# A nanobody interface on a Rickettsia felis integrase DNA-binding domain protein

## The starting design

The starting design was a nanobody (VHH) of 126 residues, seated against a strand, a helix and the neighbouring loops of an integrase DNA-binding domain-containing protein from Rickettsia felis. All structures and binding outcomes described here were predicted by computer, and none was measured.

Target sequence, possibly a single domain of the protein: MRKQPLYFNFTKNNLLKIEPPREKRTLYKDTKEKGLVLIVSYGGSKTFYLAQMVKDEYKRIKLGRFPDLPVEEARLMSTPVEK

Starting nanobody: EVQLVESGGGLVQPGGSLRLSCAASGRTSSIFVMAWFRQAPGQEREFVAGILWEIGKTLYADSVRGRFTNSRDNSKNTLYLQMNSLRAEDTAVYYCAARLDSDDYGSFRSLRGYYWGQGTLVTVSS

The predicted pose of the binder on its target:
């Protein structure tokens, strides 16, 4: 059974609890920072991306791997430039 | 495979301003992150500001937030640091740094995985 919904608050403890999927990668979305996603691969690696639409094309920009890239840095890099 | 050349350092009074530049050459199409670090005498090199090159988003060290502005000119592969309200504790050698696409070295604040420039000295003194 899945421990985390696909859309939840990205805390370090919540991200540590995510178990690797058996066959397909799983994409999770942060409730606090719009556009911040975590992709958990079949092998268990957890990688942050910034997801945004560019010219009607959905793009994911790799930010780095959890936990080496802290969630706080990933959120700051996802914040709109004009804030 | 990337070369970084800083300029713009110098001597300035407290409260003054300087603008640093870092020109990148070589495999510049692969740049993932560019950053400024600084090193004062007797201290470890510390993170000042970083920028996610493709989209221009910036992360700042707490000590410089509100006073320093990181920016870039993609067409010239040049990173800028506008330093305002300078203080004596800002005195350091400032280094430009870059990580390429193939690099996955964790926190942008860590020293790992960066190519480094030679540094430019900033002295803030009365």
């Amino acid at each position: 059974m899945r421990k985390q919904p696909l859309y939840f608050n990205f805390t370090k403890n919540n991200l540590l609890k995510i178990e690797p999927p058996r066959e397909k990668r799983t994409l999770y979305k942060d409730t606090k920072e719009k556009g911040l996603v975590l992709i958990v691969s079949y092998g268990g690696s957890k990688t942050f991306y910034l997801a945004q639409m560019v010219k009607d094309e959905y793009k994911r920009i790799k930010l780095g791997r959890f936990p080496d890239l802290p969630v706080e840095e990933a959120r700051l890099m996802s914040t709109p430039v004009e804030k | 495979e990337v070369q970084l050349v800083e300029s713009g350092g110098g001597l300035v009074q407290p409260g003054g301003s300087l603008r640093l530049s870092c020109a990148a050459s070589g495999r510049t199409s692969s740049i993932f992150v560019m950053a400024w670090f600084r090193q004062a005498p007797g201290q470890e090199r510390e993170f000042v500001a970083g920028i996610l090159w493709e989209i221009g988003k910036t992360l700042y060290a707490d000590s410089v937030r509100g006073r320093f502005t990181n920016s870039r000119d993609n067409s010239k592969n040049t990173l800028y640091l506008q330093m305002n309200s300078l203080r004596a504790e800002d005195t350091a050698v400032y280094y430009c740094a870059a990580r390429l696409d193939s690099d996955d070295y964790g926190s942008f604040r860590s020293l790992r995985g960066y190519y480094w420039g030679q540094g430019t000295l900033v002295t803030v003194s009365s």

Residues are numbered sequentially along each chain, without an antibody numbering scheme.

In CDR1, binder F32 lay against target strand residues K62 and L63. CDR2 made largely nonpolar contacts: I55 met target I61, while L52, K57 and L59 gathered around M77 on the target helix. In CDR3, D104 formed salt bridges with target K62 and R65, S107 hydrogen-bonded to target D68 and E73, F108 rested on target L69 and M77, and R109 paired with target E73.

Each variant was made from the best design so far, called the template, and compared with it. Swaps always refer to binder residues.

## The strand and helix around target I61 and M77

Variant 1 combined F32→H and F108→R. F32 had touched target K62 and L63, while F108 had covered target L69 and M77 and hydrogen-bonded through its backbone to E73. Predicted affinity was lower. No reliable pose emerged, but a charge placed against leucine and methionine is a plausible cost, and the histidine may also have contributed.

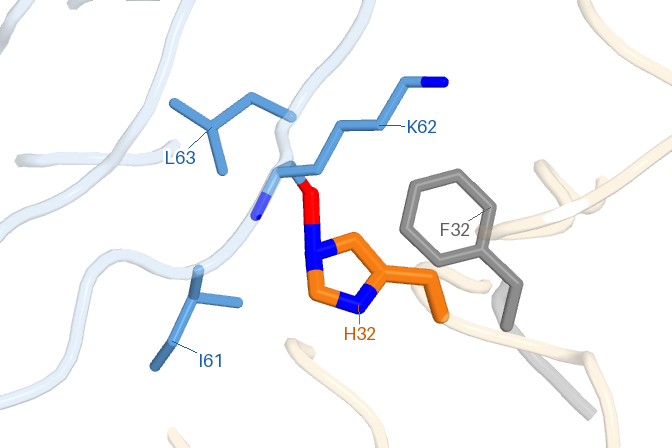
F32→H beside target I61, K62 and L63, with the old side chain in gray, the new one in orange and target residues in blue. In every panel, a dashed line is a polar contact in that particular model; the text follows the consensus of the predictions, so the two can differ.

Variant 2 carried I55→V, removing a methyl group from the side chain that rested on target I61. Predicted affinity was higher, and this became the template. V55 only grazed target L50, Q52, V54, I61 and V81, and binder L52 lost its contact with target M77. These contacts do not explain the gain, although a smaller branched residue may have fitted more easily against the strands.

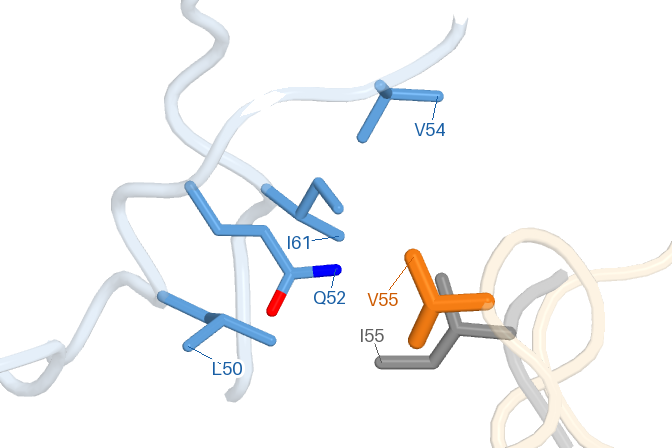
I55→V with target L50, Q52, V54 and I61.

In variant 3, F32→Y added a hydroxyl to the ring lying on target K62 and L63, and L59→K replaced a leucine that touched target E73, L76 and M77. The pair gave much lower predicted affinity, and the binder's placement was uncertain. Lysine might have been attracted to E73, but its charge probably suited the nonpolar L76 and M77 poorly. Neither swap was tested alone.

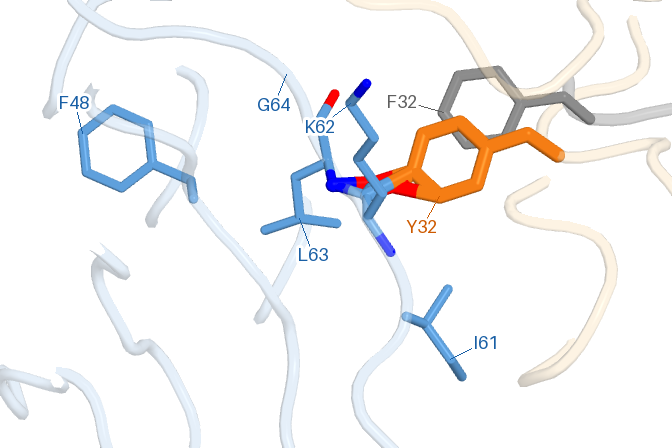
F32→Y near target F48 and I61 through G64.

Variant 4 made the single swap L52→Y, at a position that touched target L63 in the template. Predicted affinity fell sharply. With no dependable model of the new contacts, the likely explanation is that a large, rigid ring with a polar tip did not fit the space leucine had occupied.

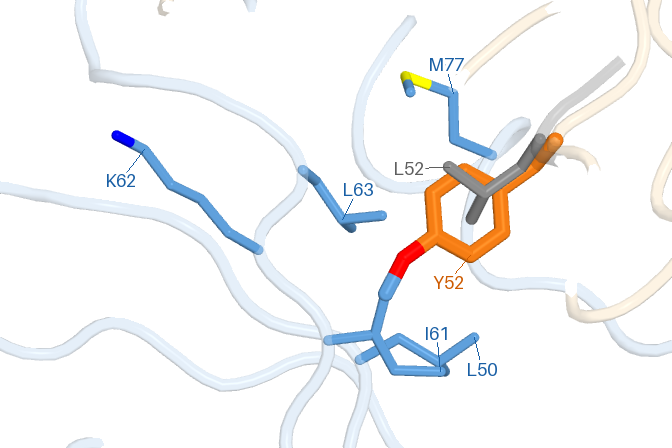
L52→Y among target L50, I61, K62, L63 and M77.

## Target K62 through E73 and the adjoining helix

Variant 5 paired L59→F with S107→P. L59 had lain on target E73, L76 and M77, and S107 had hydrogen-bonded to target E73 and, backbone to backbone, to D68. This variant had far lower predicted affinity and no well-defined binding mode. Proline has neither a backbone NH nor a hydroxyl, so it could have disrupted serine's bonds, while phenylalanine may have crowded the helix.

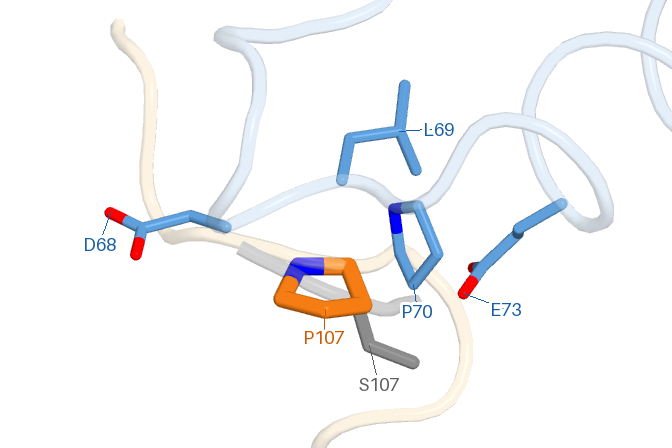
S107→P beside target D68, L69, P70 and E73.

Variant 6 introduced L59→S and D104→G. The leucine had contacted target E73, L76 and M77, while the aspartate had formed a salt bridge with target K62 and leaned on R65. Predicted affinity came out lower, and the complex could not be modelled with confidence. Loss of nonpolar surface, loss of the charge pair or a more flexible CDR3 could each account for this.

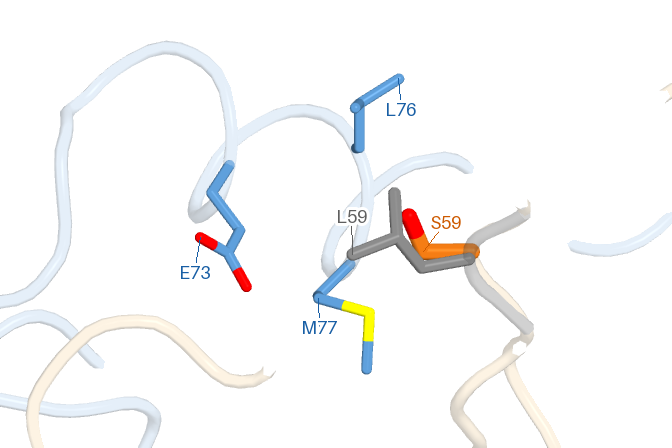
L59→S facing target E73, L76 and M77.

Variant 7 joined F32→P to R109→Y. F32 had rested on target K62 and L63, and R109 had lain against target E73 in a salt bridge. Predicted affinity was much higher, and both swaps entered the template alongside V55.

P32 made only glancing contact with target I61 and K62, and Y109 lay against E73 without the charge pair. Elsewhere, the backbones of binder D101 and D103 gained hydrogen bonds to target K62, and binder L52 regained target M77. Binder K57 lost its hydrogen bond to the target T79 backbone, and binder L59 and S102 lost contact with target E73 and K62, respectively. Removing the ring at position 32 may have let CDR3 settle around K62, but the gain cannot be assigned to either swap alone.

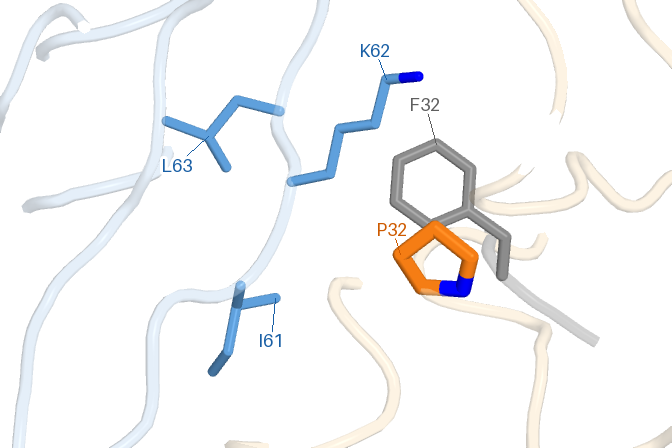
F32→P next to target I61, K62 and L63.

Variant 8 contained Y105→E and S107→G. Y105 had covered target K62 and G64 and shared a backbone hydrogen bond with R65, while S107 had bonded to target D68 and E73. The result was far lower predicted affinity, with no trustworthy pose. Although glutamate could complement the nearby positive charges, losing the aromatic surface and the serine hydroxyl together probably outweighed any such benefit.

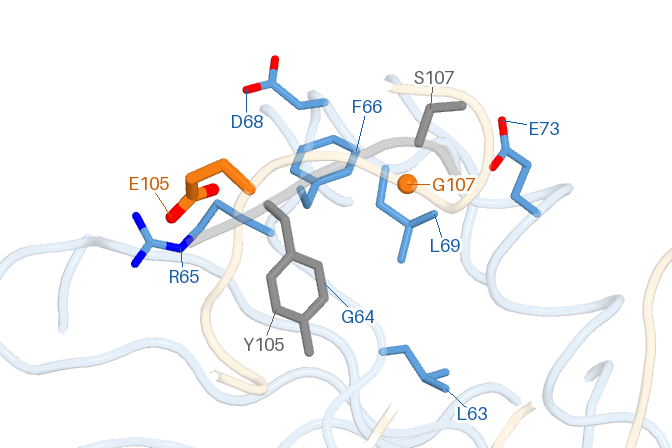
Y105→E and S107→G laid onto the template's pose, with target L63 through F66, D68, L69 and E73.

## The helix end and loop at target M77 to V81

The swaps in variant 9 were P32→W and K57→M. P32 had brushed target I61 and K62, and K57 had stretched along target M77, T79 and V81. Predicted affinity dropped steeply, and the new contacts could not be established. Tryptophan may have obstructed the arrangement around K62, though an effect of methionine cannot be excluded.

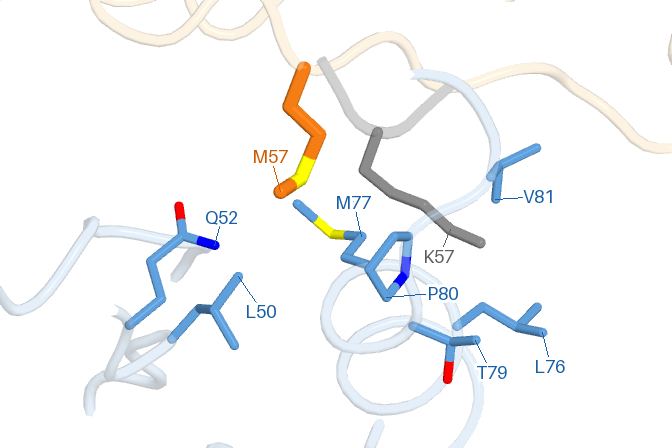
K57→M with target L50, Q52, L76, M77 and T79 through V81.

Variant 10 combined K57→N with L111→P. K57 had touched target M77, T79 and V81, whereas L111 had no persistent contact with the target. Predicted affinity rose, and both swaps were carried forward. N57 hydrogen-bonded to the backbone of target M77 and S78, P111 still made no steady contact, and binder V55 lost a contact with target Q52. A short amide plausibly suits the exposed backbone at a helix end, although proline could also have helped by shaping CDR3.

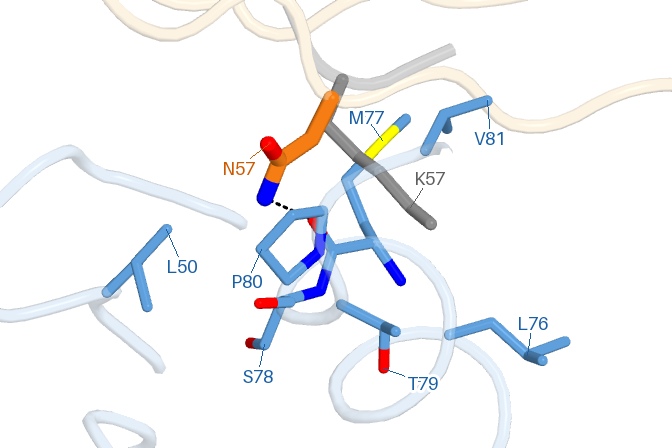
K57→N beside target L50 and L76 through V81.

## CDR3 aromatics and the contact at target I61

Variant 11 made the adjacent swaps Y105→F and G106→H. Y105 had lain on target K62 and G64 with a backbone bond to R65, and G106 had lightly touched target R65, D68 and L69. Predicted affinity was much lower.

F105 kept the tyrosine's contacts and added target L63, while H106 pressed against target D68 and hydrogen-bonded to it. Binder D104 no longer rested on target R65. The contacts do not readily explain so large a drop. The loop may have depended on a backbone shape that favors glycine, or on the tyrosine hydroxyl.

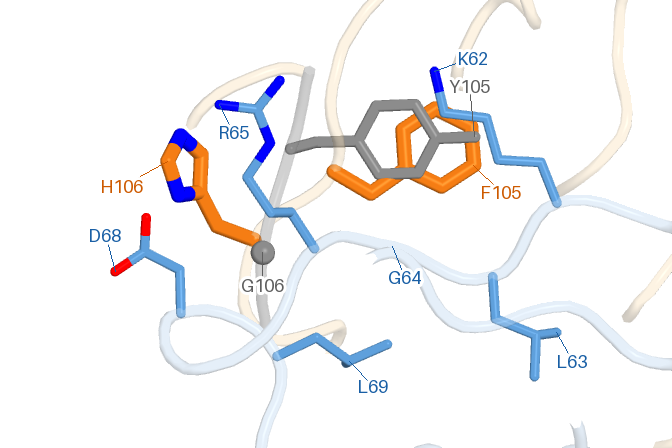
Y105→F and G106→H with target K62 through R65, D68 and L69.

In variant 12, V55→M accompanied F108→L. V55 had touched target I61, and F108 had nestled among target L63, L69, E73 and M77, with a backbone hydrogen bond to E73. Far lower predicted affinity followed, without a convincing bound arrangement. Leucine may have underfilled the ring's site, methionine may have been too long beside I61, or both.

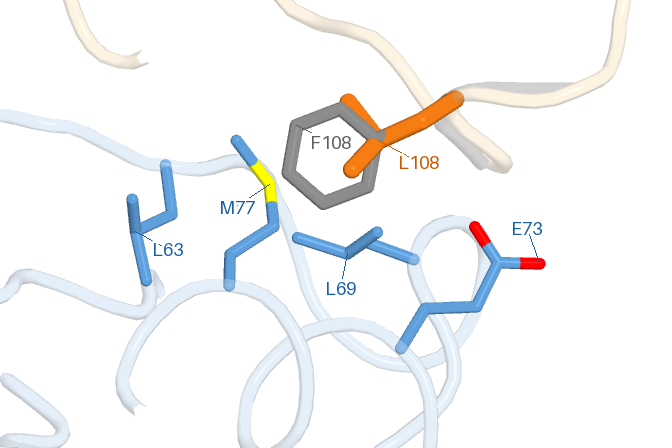
F108→L among target L63, L69, E73 and M77.

Variant 13 paired V55→M, again at the contact with target I61, with R112→T, where arginine had made no lasting target contact. Predicted affinity was again much lower, and the pose was unresolved. The shared swap casts suspicion on methionine, in keeping with the earlier preference for valine over isoleucine. R112 could nevertheless have supported the loop indirectly.

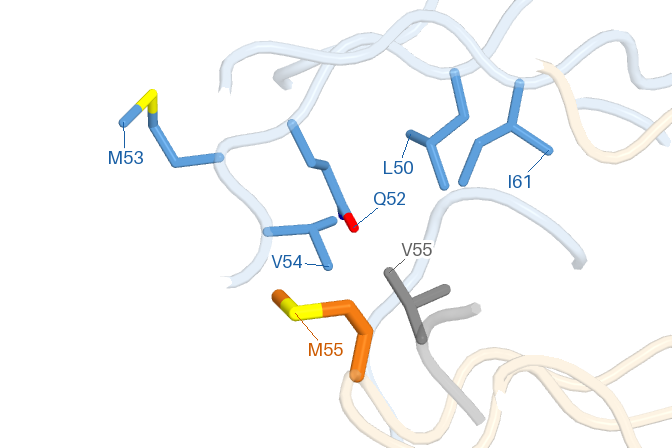
V55→M near target L50, Q52, M53, V54 and I61.

## CDR2 around target L63, M77 and S78

Variant 14 carried only L52→A, shortening the side chain that spanned target L63 and M77. This left predicted affinity far below the template's. No reliable contacts could be read, but alanine was probably too small to bridge the strand and helix.

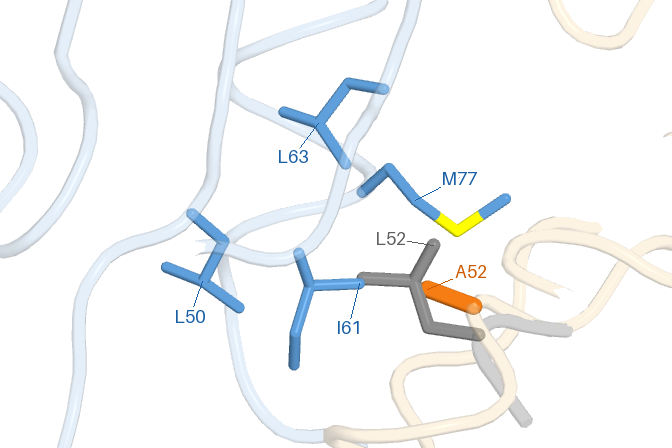
L52→A laid onto the template's pose, with target L50, I61, L63 and M77.

In variant 15, N57→Y replaced the amide that bonded to the backbone of target M77 and S78. Predicted affinity was much lower, and the binder had no clear seat on the target. Tyrosine likely could not reproduce those close hydrogen bonds, and its ring may have crowded the helix end.

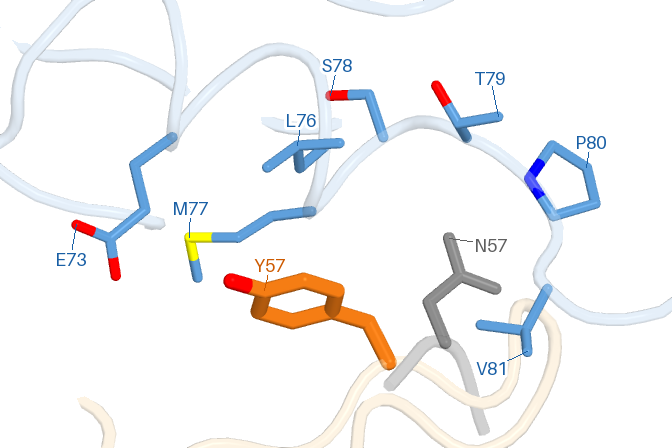
N57→Y beside target E73 and L76 through V81.

Variant 16 made the swap L52→F at the leucine touching target L63 and M77. Predicted affinity fell a long way, with no dependable pose. Phenylalanine is nonpolar, so the earlier tyrosine result probably reflected more than its hydroxyl. Taken with alanine, these swaps suggest a site that selects for leucine's size and shape.

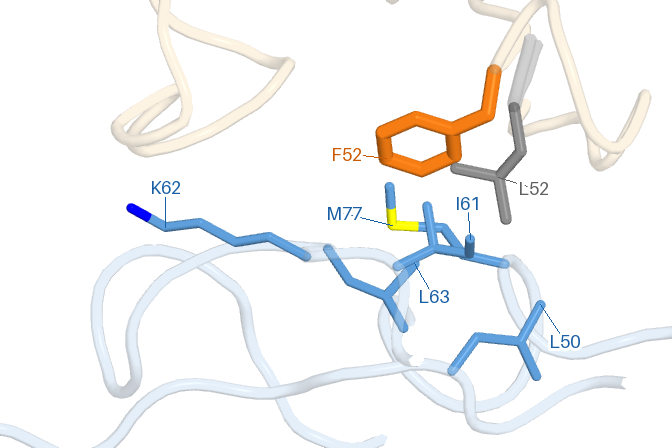
L52→F among target L50, I61, K62, L63 and M77.

## The whole interface

The best design was variant 10, which carried F32→P, I55→V, K57→N, R109→Y and L111→P. Its predicted affinity was much higher than that of the starting design, and its interface was modelled with confidence.

Final nanobody: EVQLVESGGGLVQPGGSLRLSCAASGRTSSIPVMAWFRQAPGQEREFVAGILWEVGNTLYADSVRGRFTNSRDNSKNTLYLQMNSLRAEDTAVYYCAARLDSDDYGSFYSPRGYYWGQGTLVTVSS

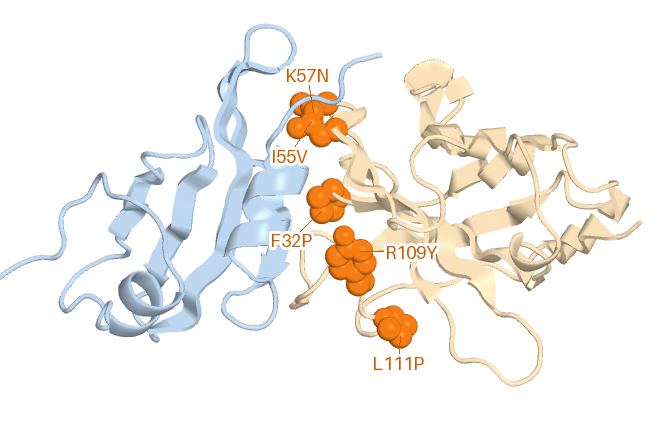
The final complex, with the target in pale blue, the binder in pale orange and side chains that differ from the start as orange spheres.

The predictions favor a binder that covers the target's nonpolar strand and helix surface with closely sized side chains. In CDR2, that means leucine at 52 between target L63 and M77, a compact valine at 55 on target I61, and leucine at 59 on target L76 and M77. CDR3 completes this surface with phenylalanine at 108 among target L63, L69, E73 and M77.

Around that core, they favor backbone hydrogen bonds and matched charges. Binder N57 offered a short amide to the backbone of target M77 and S78, the backbones of binder D101 and D103 held target K62, and binder Y105 and S107 paired with the backbone of target R65 and D68. Acidic binder residues E54 and D104 met target K59 and R65. Proline at 32 and tyrosine at 109 were favored as a pair, so a salt bridge to target E73 appeared dispensable.

The clearest things to avoid, based on single swaps, are an aromatic residue or alanine at binder position 52 and tyrosine at 57. With less certainty, paired swaps argue against large rings at 32, methionine at 55, and replacing binder L59 or the CDR3 stretch from D104 to F108, even when a replacement adds contacts in the model.